The starting design was a 72-residue minibinder lying against a barstar family protein from Mesorhizobium. The structures and binding effects described here all came from computation, and none was measured.

Target sequence: MKLAKIEELLCSTQAPHVIQLLRADDEFVHRLEAAGHSVVHLDGASMRAPSQAFVCFGAAFRFPSSVANYAGFEDWMRDLSWLNTPGAGWVVLIRNARHLLGGERSQRDTLLSSLAAIGGDWAKPVSQGEWWGRPAIPFHTLLIG

Starting binder sequence: SEEVDNIASKVKNIRQGVEKLAEKLGFKVEVLIIVILDVDDNDEDDRFQVKLKLTSKETGEVRKETFYVPLN

The binder's first strand paired with a target strand, through backbone hydrogen bonds from Ile36 to the target's Val18 and Gln20 and from Asp38 to Gln20 and Leu22. Its first helix rested Val4, Ile7, Ala8 and Val11 on a target surface formed by Glu8, Leu9 and Gln14 through Pro16. Binder loop aspartates gathered around the target's Met1, while the binder's Glu3 and Lys51 formed salt bridges with Lys5 and Asp109, respectively. Each variant was made from the best design so far, called the template, and compared with it.

If isoleucine 36 was mutated to lysine, predicted binding dropped sharply. This binder strand residue had packed against the target's Pro16 and Ile19. Lysine lost that packing and the backbone bond to Val18, keeping the one to Gln20. A charged side chain was probably a poor match for this nonpolar patch.

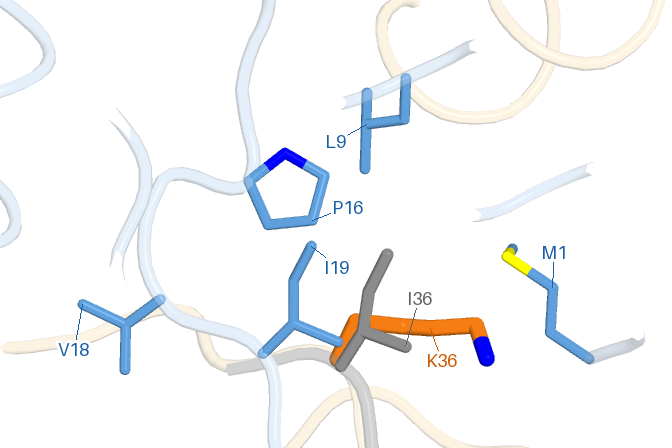
Isoleucine 36 to lysine near the target's Pro16, Val18 and Ile19, with the old side chain gray, the new one orange and target residues blue. The close-ups each come from a single predicted structure, whose polar contacts are dashed; some don't hold up in repeat predictions, and the text doesn't count them.

Mutating valine 39 to isoleucine strengthened predicted binding. In the loop after the binder's first strand, valine had only grazed the target's Leu22, whereas isoleucine packed against Gln20. The extra carbon plausibly gave the reach needed for steady contact. This variant became the template.

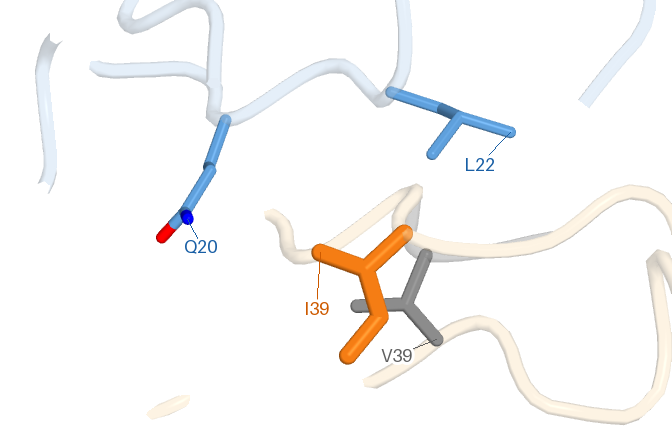
Valine 39 to isoleucine, with the target's Gln20 and Leu22.

When lysine 64 to tyrosine was introduced into the template, computed binding was essentially unchanged. Neither side chain made lasting contact with the target from this site on the binder's third strand.

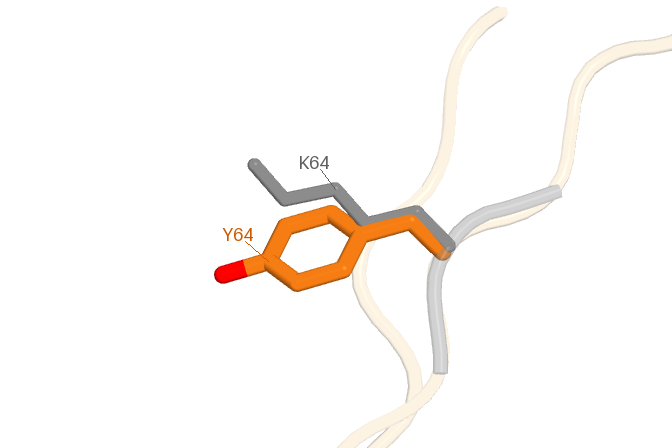
Lysine 64 to tyrosine, with no target residue near enough to draw.

Predicted binding held with aspartate 43 to proline. The binder's loop aspartate had packed on the target's Met1 and hydrogen-bonded to its backbone, while proline merely brushed it. That bond seemed dispensable, perhaps because other aspartates also engaged Met1.

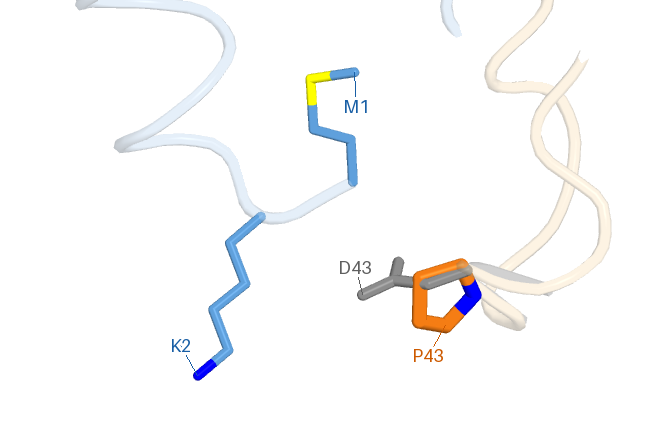
Aspartate 43 to proline, with the target's Met1 and Lys2.

The valine 11 to methionine variant was set against the template, and its modelled binding proved far inferior. Both side chains packed from the binder's helix onto the target's Ala15 and Pro16, although the binder's Ile39 lost its contact with Gln20. The contacts did not explain so large a loss, but methionine may have been too long for a snug site.

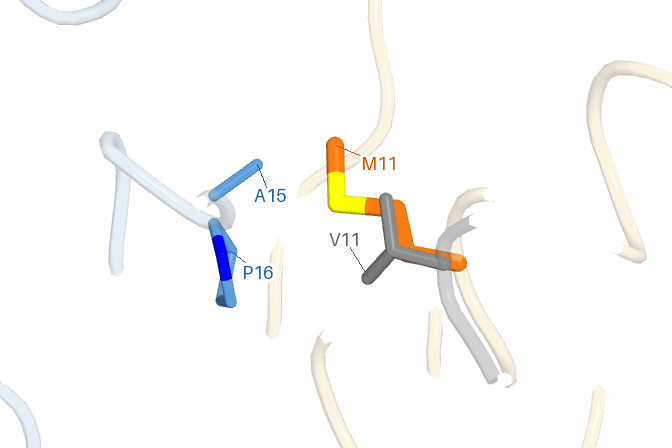
Valine 11 to methionine, with the target's Ala15 and Pro16.

Following glutamate 58 to lysine, the target was predicted to be bound about as well as by the template. The charge reversal fell in a binder loop that had no steady contact with the target before or after.

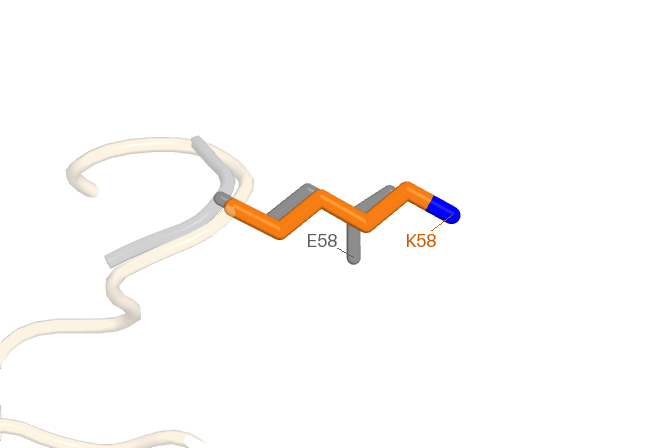
Glutamate 58 to lysine, with no target residue within drawing range.

If aspartate 38 was changed to asparagine, computed binding stayed flat. Asparagine no longer packed on the target's Met1, but kept the hydrogen bond to its backbone, the packing on Leu21 and the main-chain pairing with Gln20 and Leu22. In this pose, the binder loop apparently did not need the charge there.

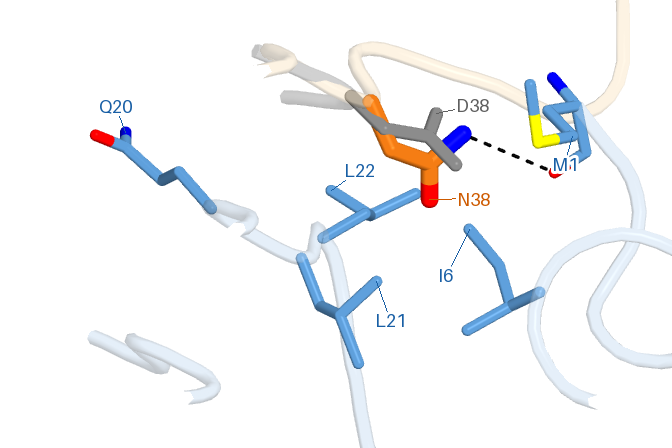
Aspartate 38 to asparagine, with the target's Met1, Gln20, Leu21 and Leu22.

Mutating isoleucine 7 to asparagine greatly weakened predicted binding. Isoleucine had packed from the binder's helix against the target's Leu9 and Pro16, whereas asparagine scarcely reached Leu9. The nearby hydrogen bond from the binder's Asp5 to Gln14 also disappeared. A shorter, polar side chain probably could not cover this hydrophobic surface.

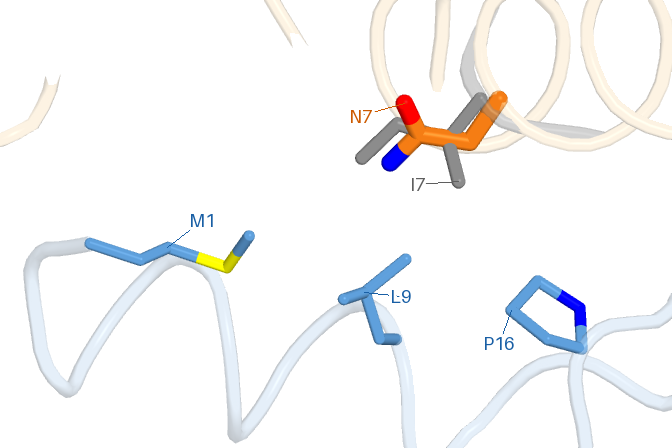
Isoleucine 7 to asparagine, with the target's Met1, Leu9 and Pro16.

When valine 35 to alanine was introduced into the template, modelled binding improved. Valine, in the binder's first strand, had packed on the target's Val18 and Ile19. Alanine kept only Val18, while the binder's Ile33 gained contact with Asp109. Less bulk may have let the strand settle more comfortably, and the mutation was carried forward.

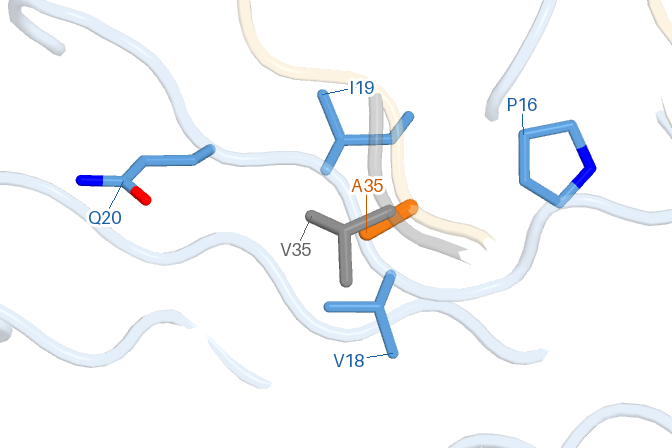
Valine 35 to alanine, with the target's Pro16, Val18, Ile19 and Gln20.

Predicted binding improved with isoleucine 34 to serine. Isoleucine had barely reached the target's Pro16, whereas serine packed on Val18 and the binder shifted its pose. The binder's Leu32 gave up a backbone bond to Ser113 and took over from Ile33 against Asp109 and Leu112. Ala35 now paired with Val18 and Gln20, as Ile36 originally had, so the strand had slipped by one residue. The gain may have owed more to this new register than to serine's own contact. This variant became the template.

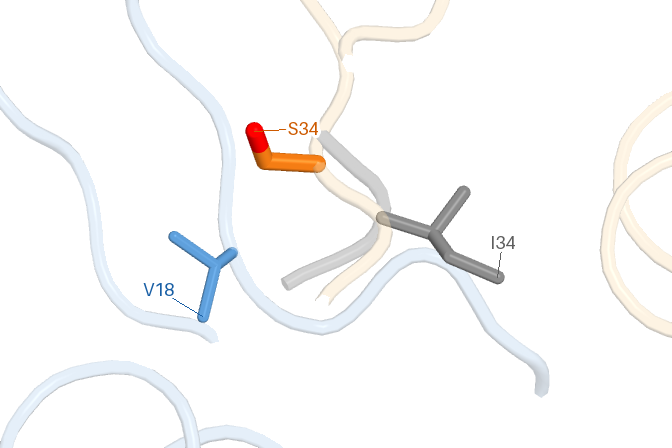
Isoleucine 34 to serine beside the target's Val18, with the old binder laid onto the new pose.

The glutamate 3 to aspartate variant was indistinguishable from the template in computed binding. Although shorter, aspartate preserved both the packing and the salt bridge between the binder's helix and the target's Lys5.

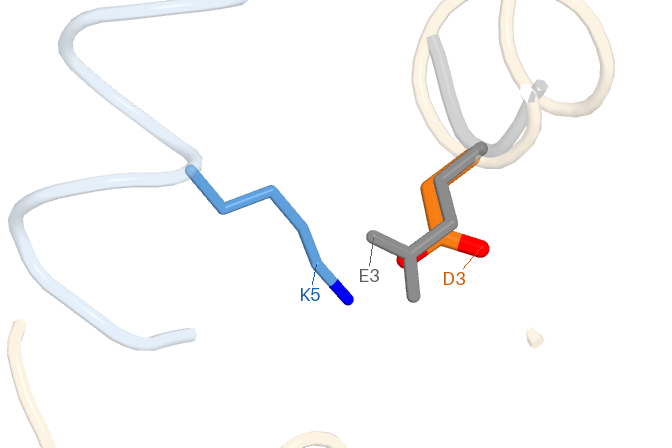
Glutamate 3 to aspartate, with the target's Lys5.

Following alanine 8 to valine, the target was expected to be bound about as well as before. Both residues packed from the binder's helix onto the target's Gln14. With valine, the binder's Asp5 lost its bond to Gln14 and Ile7 its packing on Leu9 and Pro16, and the contacts left it unclear why this cost so little.

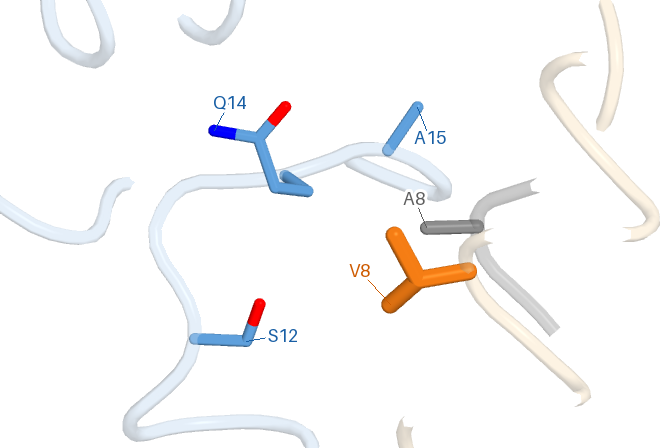
Alanine 8 to valine, with the target's Ser12, Gln14 and Ala15.

If glutamate 3 was replaced by arginine, predicted binding stayed level. Arginine still packed on the target's Lys5, but the salt bridge was gone. Since aspartate had also been neutral, neither length nor charge seemed important at this binder position.

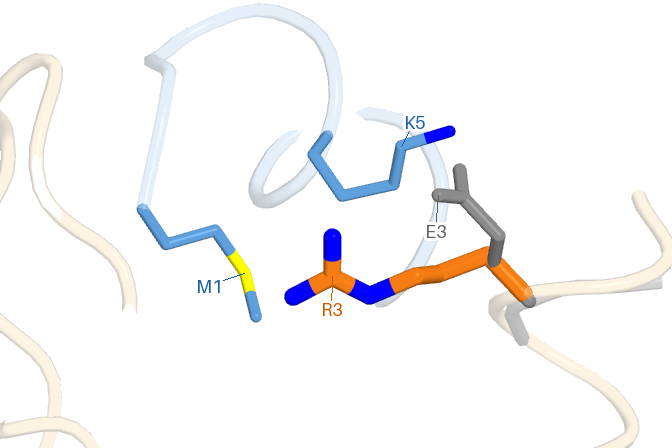
Glutamate 3 to arginine, with the target's Met1 and Lys5.

Mutating aspartate 40 to leucine weakened modelled binding. The binder's loop aspartate had made main-chain bonds with the target's Met1 and Lys2, and its side chain had bonded to the Met1 backbone. Leucine lost all of these and only skimmed Leu22. The pose shifted, with the binder's Leu32 returning to Ser113, which suggested that the aspartate helped anchor the newer arrangement.

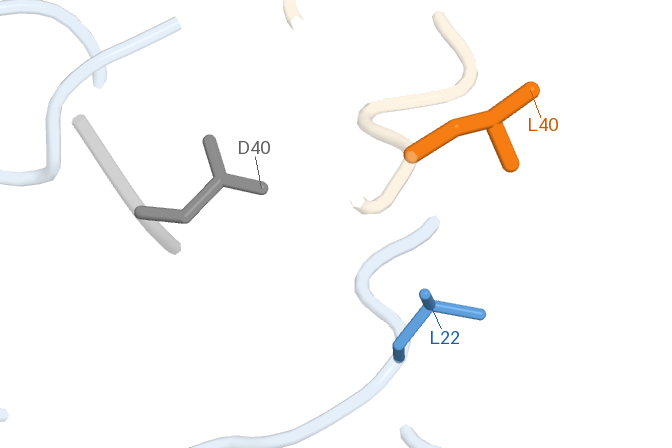
Aspartate 40 to leucine near the target's Leu22, with the old binder superimposed on the new pose.

When leucine 71 to valine was introduced into the template, computed binding hardly moved. Near the binder's C-terminus, either side chain only brushed the target's Met1, so there was probably little to lose.

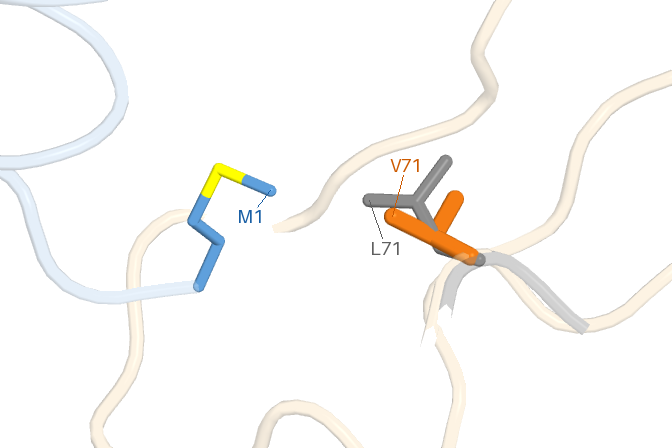
Leucine 71 to valine, with the target's Met1.

Predicted binding worsened greatly with alanine 35 to glutamine. Alanine had packed on the target's Pro16 and made backbone bonds with Val18 and Gln20. Glutamine lost these and simply packed on Val18, while the binder's Leu32 came away from Asp109 and Leu112. As with the earlier gain on removing valine, this pointed to limited room at the strand pairing.

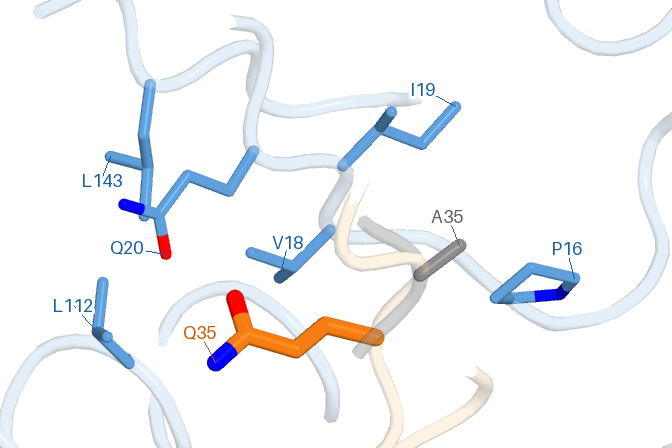
Alanine 35 to glutamine, with target residues including Pro16, Val18, Ile19 and Gln20.

The isoleucine 39 to leucine variant matched the template in modelled binding. In the shifted pose, this binder loop residue sat against the target's Leu3, Ile6 and Phe28, and leucine kept the same partners. The hydrophobic pocket appeared to accept either shape.

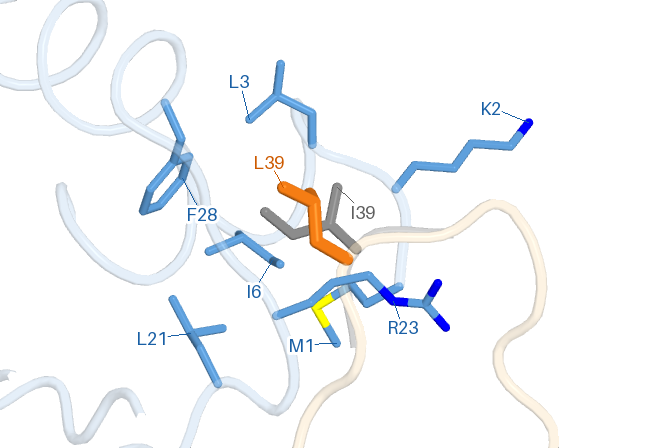
Isoleucine 39 to leucine, with target residues including Leu3, Ile6 and Phe28.

Following isoleucine 33 to proline, the target was predicted to be bound far worse than by the template. Isoleucine no longer had any steady target contact, and proline only grazed Ala116. However, the binder's Leu32 lost its packing on Asp109 and Leu112, and its Val11 left Pro16. Proline lacks a backbone NH and restricts the main chain, so it probably distorted the binder's first strand.

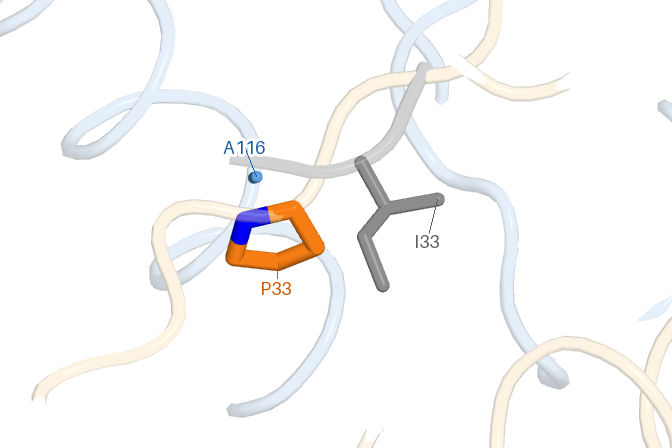
Isoleucine 33 to proline, with the target's Ala116.

If phenylalanine 48 was mutated to leucine, computed binding stayed about the same. From the binder's second strand, phenylalanine had made only glancing contact with the target's Pro16, and leucine made none that lasted. The ring seemed to add little to the interface.

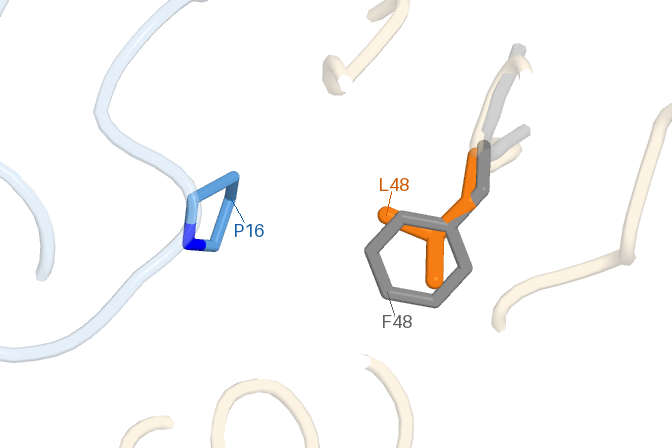
Phenylalanine 48 to leucine, with the target's Pro16.

The best design overall combined valine 39 to isoleucine, valine 35 to alanine and isoleucine 34 to serine. Its predicted binding was far better than that of the starting design, and its interface was modelled with confidence.

Final binder sequence: SEEVDNIASKVKNIRQGVEKLAEKLGFKVEVLISAILDIDDNDEDDRFQVKLKLTSKETGEVRKETFYVPLN

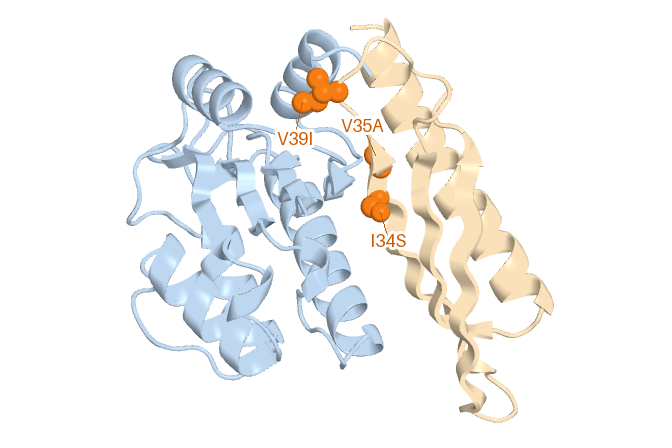
The final complex, with the target pale blue, the binder pale orange and the side chains that differ from the start shown as orange spheres.

The predictions favored a binder strand paired along the target's Val18 to Leu22, with Ala35 and Leu37 making the backbone bonds in the final register. Small side chains suited this stretch, namely serine at 34 and alanine at 35. Beyond the strand, the models favored isoleucine or leucine at binder position 39, against the target's Leu3, Ile6 and Phe28, and aspartate at 40 to hold the target's N-terminus. On the binder's helix they favored a hydrophobic residue at 7 and a compact one at 11, covering the target's Leu9, Ala15 and Pro16. Binder positions 3, 8, 38, 43, 48, 58, 64 and 71 tolerated the mutations tried, and the salt bridge from Glu3 appeared optional.

The changes to avoid, according to the predictions, were a polar residue at binder position 7, a longer one at 11, bulk at 35, proline at 33 and a hydrophobic replacement for Asp40. Lysine at 36, tested only in the original register, likewise argued against placing charge on the target's Pro16 and Ile19.